# Reading an antibody interface on a DUF7768 protein

The target is a DUF7768 domain-containing protein from the Patescibacteria group, possibly just one domain of it.

Target sequence: MKTTKLVLVSYPLEGNLLTCLDEIQKICINVQRAKYIPVAPQIFAIADKQNTDEQVRKVVLNCTKMCLSNMLVNELWMYGSVLTRDMIVSVRLASRYKIPIVPKSEIALRIFMP

The binder is an antibody Fv, numbered sequentially along each chain.

Starting design: VH: EVQLVESGGGLVKPGGSLKLSCTASGFTFSSQGMSWVRQTPEKRLEWVAFINKDGNIKYYPDTVKGRFTISRDNAENTLYLQMSSLKSEDTAIYYCARRLETYFEYWGLGTTLTVSS VL: DIQMTQSPSSLSASLGGRVTITCKASQDILSLVAWYQHKPGKGPRLLIHYADLLGPGIPSRFSGSGSGRDYSFSISNLEPEDVATYYCLQYYDGPSFGAGTKLELK

Co-folded model of the target and the binder:
């Protein structure tokens, strides 16, 4: 059986969330082209128009915590031009559960390069 | 048990050169980033070099950039620090450290460099 | 460069007591802080990482807390083996250490 890795996408949800959604969709396409399965709770959280920005961040954080704490994903891939407190919660959980942290942005590379 | 053993320290005159070694065991050396960190006579800790697991990415603080070169031999489980143009300020105990993300997870016992005229 | 201002520079405390050491960063470092114990003739030992997570094999009488720029490290139920120098480390941008705190027993 071929093992395909599930990749949790970490992205800063700041500013215009529709702009964030556009970037996250591009990221997921690139992850798929690299032969990984992207897991991006941001997509369905932003798509729910009834969510306020705060509710979007809370939904994404809760989903992310569940994925990492139950080891439902194989790696955490970090994107975006800034690093947020919610992204650090994800990093701490990934570290605790020995889930590899893969930096993809310039700031994440500077901080988390293996 | 993770073990890091530094060697190659000694007494060197200013302007001189010295190469430190660190032998690693108890973990997969080729899968881990490594660093050198030094303790000055004033008991301050200073990071001095980083090398990634593949050896193709290296970082240095400005205080040593251009004078120090970190390298590794993954087949021999050995980390190196080539130091040149040594100054009295380089006098320190040099530790080899295994890096997890950017913090230093395990450290060796240290090897002492003294730079004096 | 991110400066870590560690205080106090030295502490004296009784067996079984509790001590607290602080580090203040020159900017927000998003809890990217580690705490180390260093004894003469040995390499430093990781106690705490990500501000409040215990390192492997570290007893729970060691603890850390803080956010933003302000971080604290505490030892409860002090034991003779806790005599050491303690250092904070920020690893947000270009790792840098606090100046250290020497802990002695009364």
């Amino acid at each position: 059986m071929k093992t395909t890795k599930l990749v949790l996408v970490s992205y800063p949800l700041e500013g215009n969330l529709l702009t964030c959604l556009d970037e996250i969709q591009k990221i997921c396409i690139n992850v798929q082209r690299a032969k990984y399965i992207p897991v991006a709770p941001q997509i369905f959280a932003i798509a729910d128009k009834q969510n306020t920005d705060e509710q979007v961040r809370k939904v994404v954080l809760n989903c992310t915590k569940m994925c990492l704490s139950n080891m439902l994903v194989n790696e955490l891939w970090m994107y975006g031009s800034v690093l947020t407190r919610d992204m650090i919660v994800s990093v701490r959980l990934a570290s605790r559960y020995k889930i590899p942290i893969v930096p993809k942005s310039e700031i994440a590379l500077r901080i988390f390069m293996p | 048990e993770v073990q890091l053993v530094e060697s190659g320290g000694g007494l060197v005159k200013p302007g001189g050169s010295l190469k430190l070694s660190c032998t690693a065991s108890g973990f997969t050396f080729s899968s881990q980033g490594m660093s050198w960190v030094r303790q000055t006579p004033e008991k301050r800790l200073e990071w001095v070099a980083f090398i990634n697991k593949d050896g193709n990415i290296k970082y240095y603080p400005d205080t040593v950039k251009g004078r120090f070169t970190i390298s590794r031999d993954n087949a021999e489980n050995t980390l190196y620090l080539q130091m040149s143009s040594l100054k009295s300020e380089d006098t320190a105990i040099y530790y080899c450290a295994r890096r997890l993300e950017t913090y230093f997870e395990y450290w060796g016992l240290g090897t002492t460099l003294t730079v004096s005229s | 460069d991110i400066q870590m201002t560690q205080s106090p520079s030295s502490l004296s405390a009784s067996l079984g007591g509790r001590v607290t050491i602080t580090c203040k960063a020159s900017q927000d470092i998003l809890s990217l802080v580690a705490w180390y114990q260093h004894k003469p003739g040995k390499g430093p030992r990781l106690l705490i990482h990500y501000a409040d997570l215990l390192g492997p094999g570290i007893p729970s009488r060691f603890s850390g807390s803080g956010s933003g720029r302000d971080y604290s490290f505490s030892i409860s139920n002090l034991e003779p083996e806790d005599v050491a120098t303690y250092y904070c480390l920020q690893y947000y941008d270009g790792p840098s250490f606090g100046a250290g705190t020497k802990l002695e027993l009364k």

The light chain lies against the target helix bearing I88, V91, R92 and S95, and forms salt bridges with target R92 and R110. The heavy chain meets the target's C-terminal stretch, from I111 to M113. All structures here, and all verdicts on whether binding rises, falls or holds, come from computation rather than measurement. Each variant is built on the incumbent, the best design so far, and compared with it.

## The light-chain loops and the heavy-chain rim

Light L30 rests against target L83, R85 and I88, while light Y92 grazes L83, I107 and I111. Do light L30Q and Y92H strengthen the hold on the target?

No, predicted binding gets far weaker. Q30 keeps I88 and hydrogen-bonds to the L83 backbone, while H92 only brushes I111. A polar bond may be poor compensation for lost hydrophobic contact.

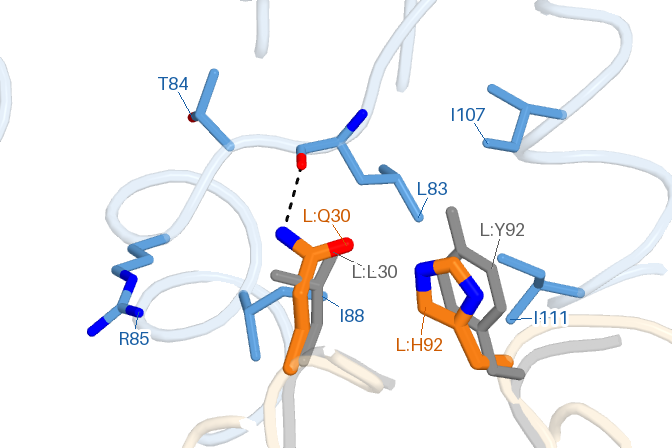
Light L30Q and Y92H near target L83, R85, I88 and I111, with old side chains gray, new ones orange and target residues blue. Throughout, dashed lines are the polar contacts of just the one model drawn; the description keeps to bonds found in a majority of the models.

Heavy G33 lies just within reach of target P114, and light L53 leans on target R92. Do heavy G33F and light L53I bring stronger binding?

No, modelled binding weakens greatly, and no reliable pose emerges. A ring may not fit where glycine sat, though no contacts are available to show it.

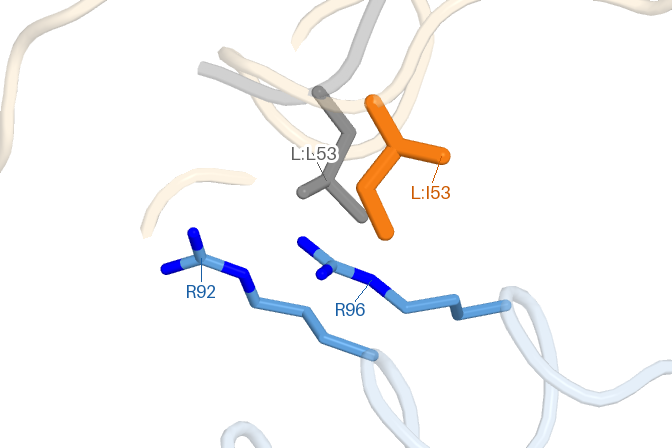
Light L53I beside target R92 and R96.

Heavy I57 touches target M113, and light L32 sits against target I88 and I111. Would heavy I57V with light L32E be a step backward?

Yes, predicted binding worsens sharply. The antibody adopts a different pose, with V57 against target R96, Y97 and K98, and E32 salt-bridged to K65. Burying a charge between two isoleucines probably disfavors the original arrangement.

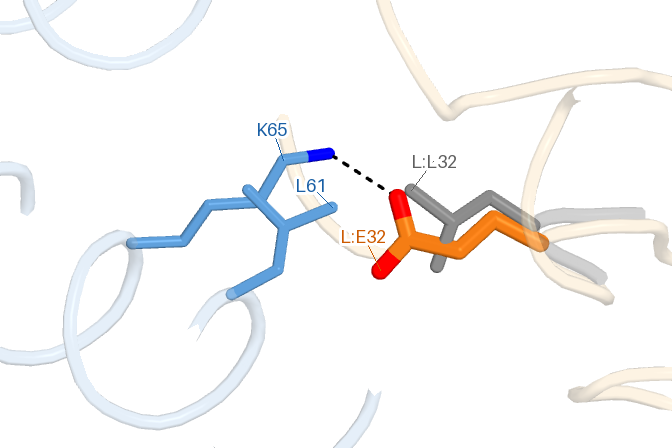
Light L32E near target L61 and K65, with the old binder laid onto the new pose.

Light L32 contacts target I88 and I111, and light D52 forms a salt bridge with target R92. Do light L32I and D52V tighten the grip?

No, computed binding stays roughly where it was, so the incumbent remains. I32 keeps only I88, and V52 hardly reaches R92. New hydrogen bonds to that arginine, from light S31 and the light Y50 backbone, may offset the lost bridge.

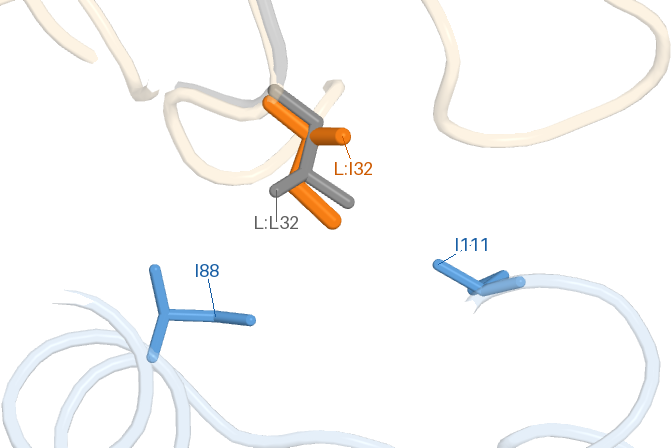
Light L32I beside target I88 and I111.

Light Y50 covers target V91, R92 and S95, while light D93 pairs with target R110. Does stronger binding result from light Y50K and D93G?

No, binding is predicted to weaken. K50 retains all three neighbors and adds hydrogen bonds to R92 and S95, and heavy F50 gains target M113, but G93 forms no salt bridge. Losing that bridge, or placing lysine beside an arginine, could explain the decline.

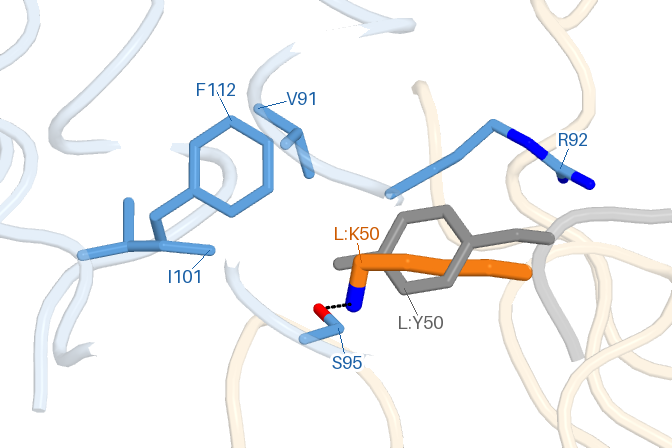
Light Y50K among target V91, R92 and S95.

Heavy G33 skims target P114, and light Y50 lies along target V91, R92 and S95. Would heavy G33K with light Y50H set the binder back?

Yes, expected binding is much worse, and the complex cannot be placed with confidence. Crowding at heavy 33 is again plausible, as is poorer coverage of the helix by histidine.

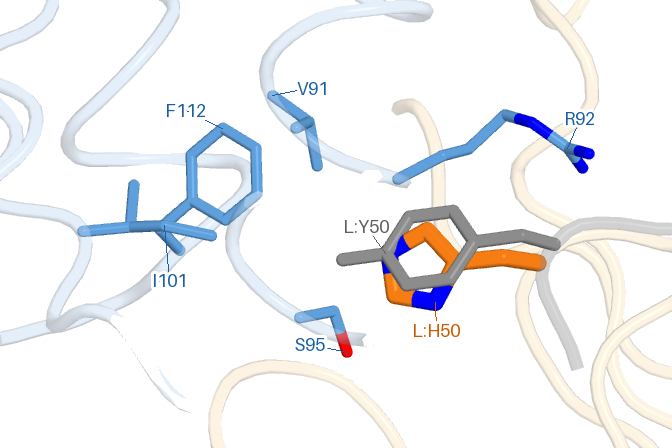
Light Y50H among target V91, R92 and S95.

## CDR-H3 and the helix face

Heavy T102 nestles against target I111, and light L53 against target R92. Do heavy T102S and light L53E strengthen the hold?

Yes, they strengthen predicted binding, and both carry forward into a new incumbent. S102 hydrogen-bonds to the I111 backbone through its side chain and main chain. E53 bridges target R92 and R96, although light Y50 loses S95. An acid likely suits the paired arginines better than leucine, but either mutation could be responsible.

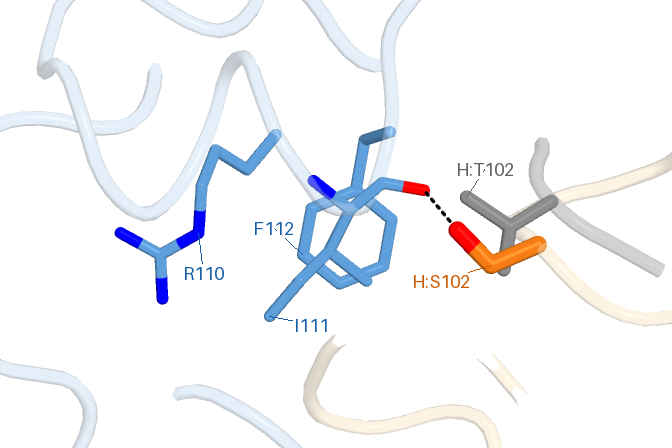
Heavy T102S beside target R110, I111 and F112.

Heavy S102 now bonds to the target I111 backbone, and light L32 touches target I88 and I111. Do heavy S102A and light L32R bind more strongly than the incumbent?

No, modelled binding falls steeply, leaving no trustworthy pose. Alanine lacks the hydroxyl, and arginine brings charge to a hydrophobic patch, so either could be at fault.

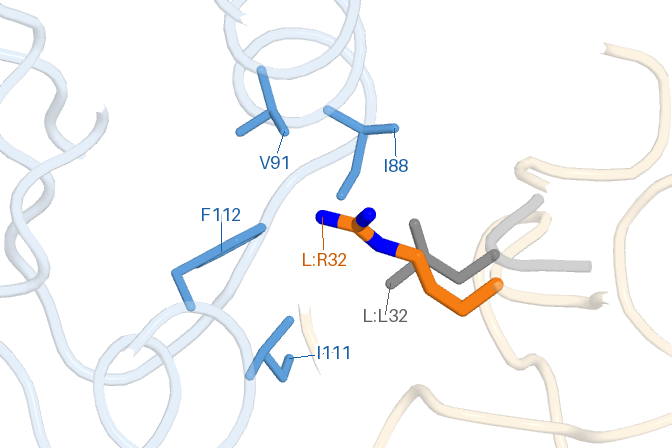
Light L32R near target I88, V91, I111 and F112.

Heavy E101 rests on target F112, while light D52 pairs with target R92. Would heavy E101R with light D52Y be a step backward?

Yes, computed binding worsens. R101 still touches F112, and Y52 lies against R92 with a hydrogen bond in place of the salt bridge. Removing two acids and adding a base probably suits this arginine-rich surface poorly.

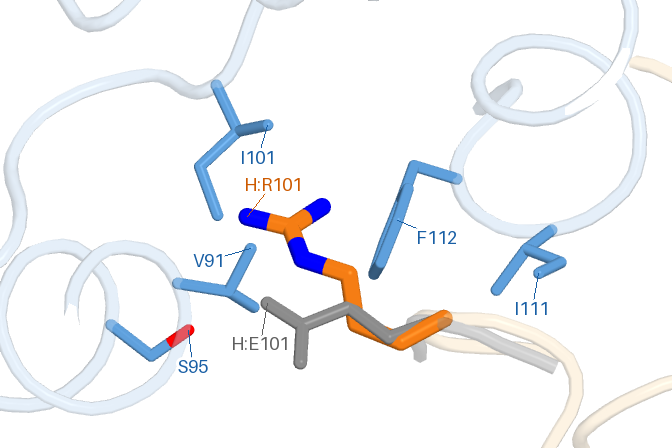
Heavy E101R near target S95, I101 and F112.

Light S31 only brushes target R85, and light Y91 does the same to target I111. Do light S31D and Y91F firm up the hold?

Yes, predicted binding strengthens, and both join the incumbent. D31 forms a salt bridge with target R92, F91 settles against I111, and the light Y50 backbone bonds to R92. Heavy E101 shifts from target F112 to I101, while heavy S102 trades its I111 bonds for contact with F112. Better charge pairing and closer hydrophobic contact may both contribute.

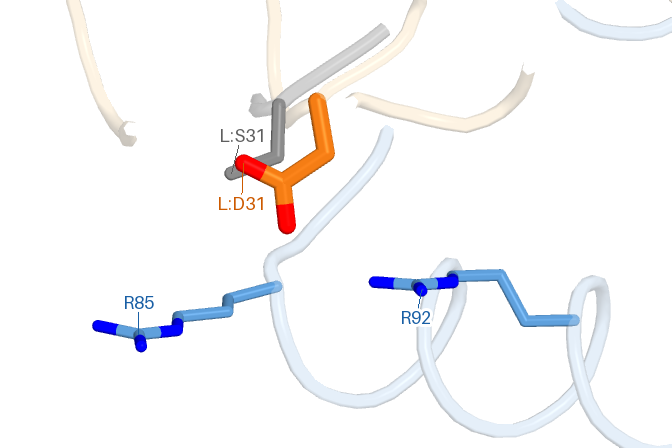
Light S31D near target R85 and R92.

## The target's C-terminal tail

Heavy I57 contacts target M113, and heavy Y59 lies against target R110. Do heavy I57L and Y59R bring stronger binding?

No, modelled binding weakens. L57 keeps M113, but R59 hardly meets R110, perhaps because like charges repel. Heavy N52 loses M113 and heavy K53 loses target P114. Regained bonds from heavy S102 to target I111 and from light D93 to R110 apparently cannot compensate.

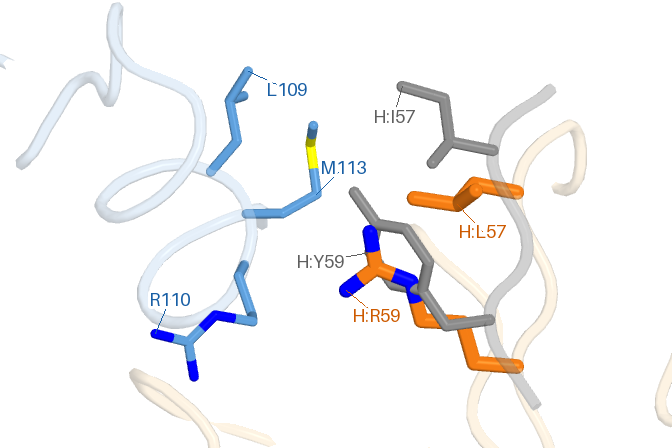
Heavy Y59R and I57L near target L109, R110 and M113.

Heavy K53 touches target P114 and shares a backbone hydrogen bond with it, while heavy S102 meets target F112. Would heavy K53Y with S102W cost the binder ground?

Yes, a great deal of predicted binding is lost. Y53 preserves the P114 contacts, W102 touches and hydrogen-bonds to target R110 and I111, and light D93 bridges R110. However, heavy E101 leaves target I101, and light Y50 loses its bond to target R92. Tryptophan's bulk may displace neighboring loops, though the contacts hardly explain so large a drop.

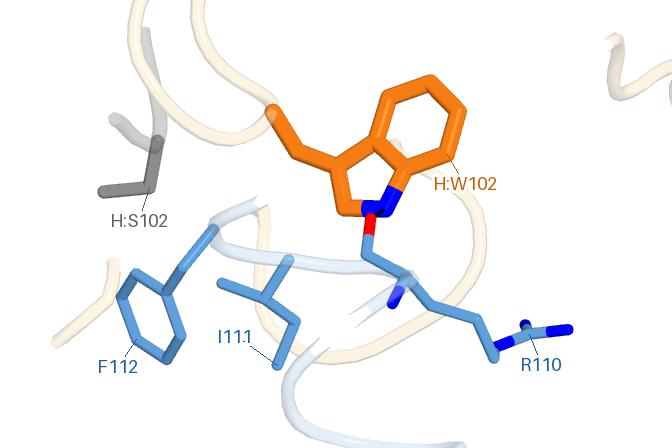
Heavy S102W beside target R110, I111 and F112.

Heavy I57 sits against target M113, and heavy R99 hydrogen-bonds to the backbone of target R110 and I111. Do heavy I57L and R99L strengthen the hold?

No, computed binding gets far weaker. L57 moves to target P114 and L99 touches M113, while heavy S102 gains I111 and light D93 bridges R110. Leucine's side chain cannot donate hydrogen bonds, which probably leaves the target's backbone carbonyls short of a partner.

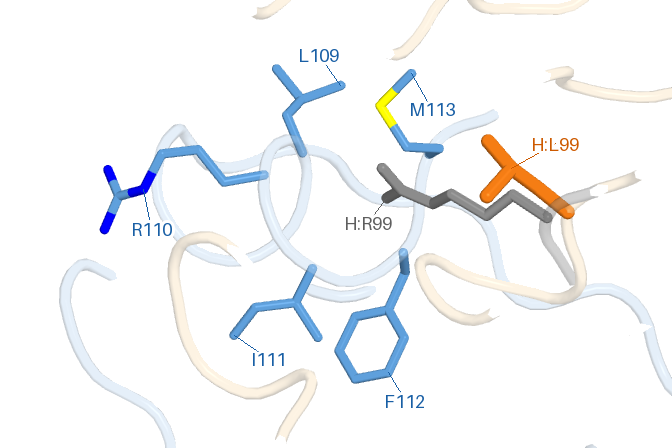
Heavy R99L beside target residues L109 to M113.

Heavy N52 touches target M113, and light L30 covers target L83, R85 and I88. Does stronger binding follow from heavy N52F and light L30G?

No, expected binding weakens greatly. F52 spreads over target L109, M113 and P114, but G30 scarcely reaches I88. Heavy R99 gains M113 and P114, heavy I57 loses M113, and heavy E101 leaves target S95 and I101 for F112. Stripping away the leucine is a likely cost, and the new ring may also disturb its neighbors.

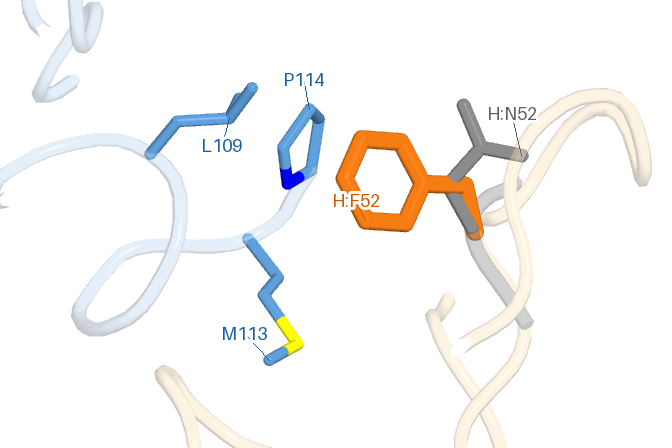
Heavy N52F near target L109, M113 and P114.

Heavy R99 bonds to the backbone of target R110 and I111, while light Y92 skims target L83, I107 and I111. Would heavy R99K with light Y92R be a step backward?

No, it is a predicted step forward, and both mutations enter the incumbent. K99 bonds to the backbone of I111 and M113, while light R92 only grazes L83 and I111. Lysine may fit these carbonyls better, but its effect is not isolated.

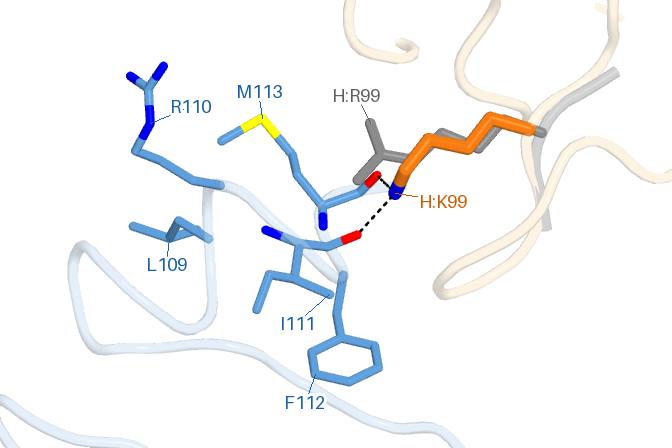
Heavy R99K beside target residues L109 to M113.

## The tail and the hydrophobic patch

Heavy N52 meets target M113, and light D52 pairs with target R92. Do heavy N52F and light D52G improve the grip?

No, modelled binding gets weaker. F52 touches M113 and P114, while G52 gives up the salt bridge. Light D31 gains a bridge to target R85 and light Y50 reaches F112, but heavy E101 no longer rests against S95. Since valine was tolerated at light 52, the missing charge may not be the whole explanation.

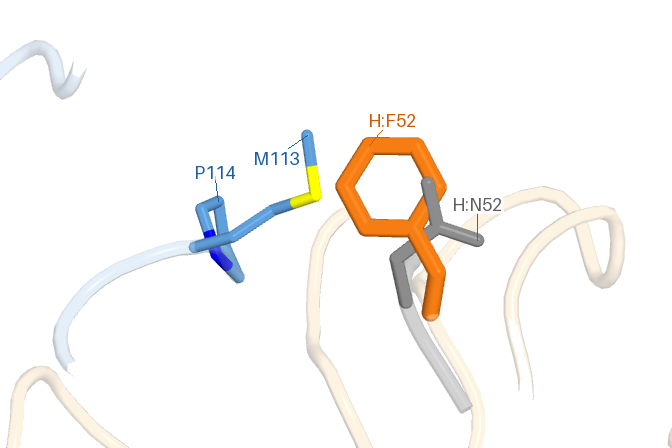
Heavy N52F beside target M113 and P114.

Heavy G33 sits at the edge of target P114, and light L32 against target I88 and I111. Do heavy G33R and light L32F bring stronger binding?

No, predicted binding drops sharply. R33 bonds to the target M113 backbone and touches P114, while F32 reaches L83, I88, I111 and F112. Despite further gains nearby, heavy N52 and K53 lose their hold on the tail, suggesting that added bulk pushes CDR-H2 aside.

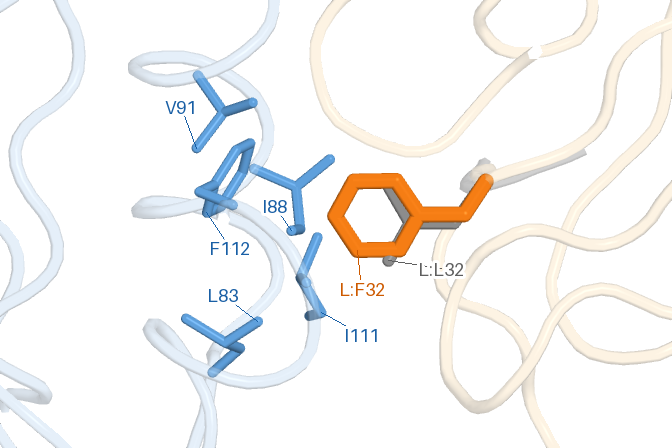
Light L32F among target L83, I88, I111 and F112.

Light L32 contacts target I88 and I111, while light R92 brushes target L83 and I111. Would light L32Y with light R92K set the binder back?

Yes, computed binding worsens greatly. Y32 touches L83, I88 and F112 but not I111, which K92 only skims. Light D93 bridges target R110, yet light F91 loses I111 and heavy K99 loses its M113 bond. The ring probably crowds a site better suited to leucine.

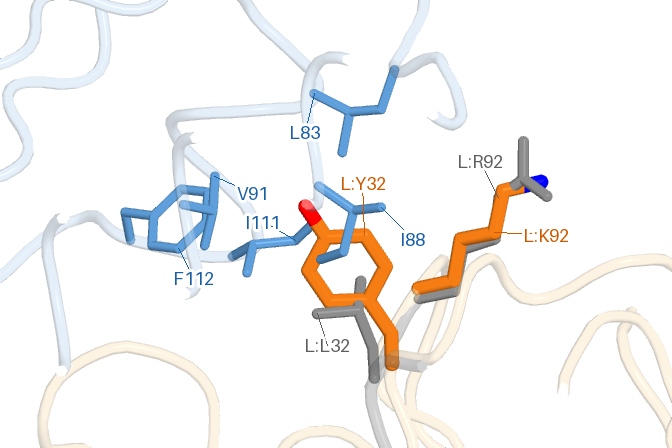
Light L32Y and light R92K near target L83, I88, I111 and F112.

## What this target wants

The best design carries heavy R99K and T102S with light S31D, L53E, Y91F and Y92R. Its interface is modelled with confidence, and its predicted binding is far better than the starting design's.

Final design: VH: EVQLVESGGGLVKPGGSLKLSCTASGFTFSSQGMSWVRQTPEKRLEWVAFINKDGNIKYYPDTVKGRFTISRDNAENTLYLQMSSLKSEDTAIYYCARKLESYFEYWGLGTTLTVSS VL: DIQMTQSPSSLSASLGGRVTITCKASQDILDLVAWYQHKPGKGPRLLIHYADELGPGIPSRFSGSGSGRDYSFSISNLEPEDVATYYCLQFRDGPSFGAGTKLELK

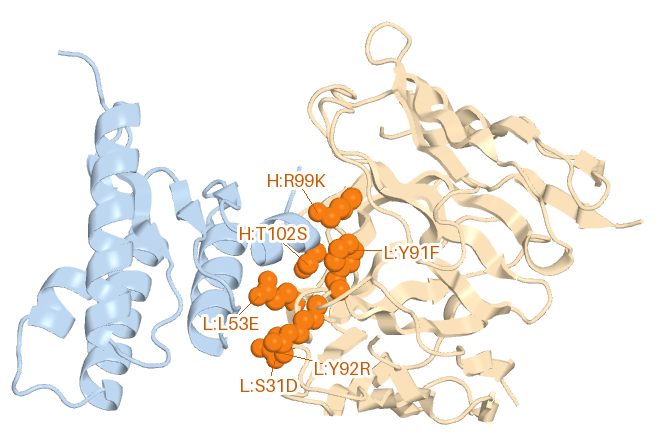
The whole final complex, with the target pale blue, the binder pale orange and the side chains that differ from the start as orange spheres.

Because mutations came in pairs, lessons about single positions remain inferences. The predictions favor acids at light 31, 52 and 53 around target R92 and R96, although the one at 52 can be dispensable. They favor leucine-sized side chains at light 30 and 32 and phenylalanine at light 91 against the hydrophobic patch of target L83, I88 and I111, with light Y50 along the helix.

On the heavy chain, they favor a hydrogen-bond donor, preferably lysine, at 99 for the tail's backbone, glutamate at 101 and a small serine at 102. Heavy F50, N52, K53, I57 and Y59 cradle target R110, M113 and P114.

The predictions disfavor bulk at heavy 33, 52 and 102, charges or rings at light 32, and new positive charges at light 50, heavy 59 or heavy 101. Extra contacts alone are a poor guide, since several variants add them while loosening the modelled hold on the tail.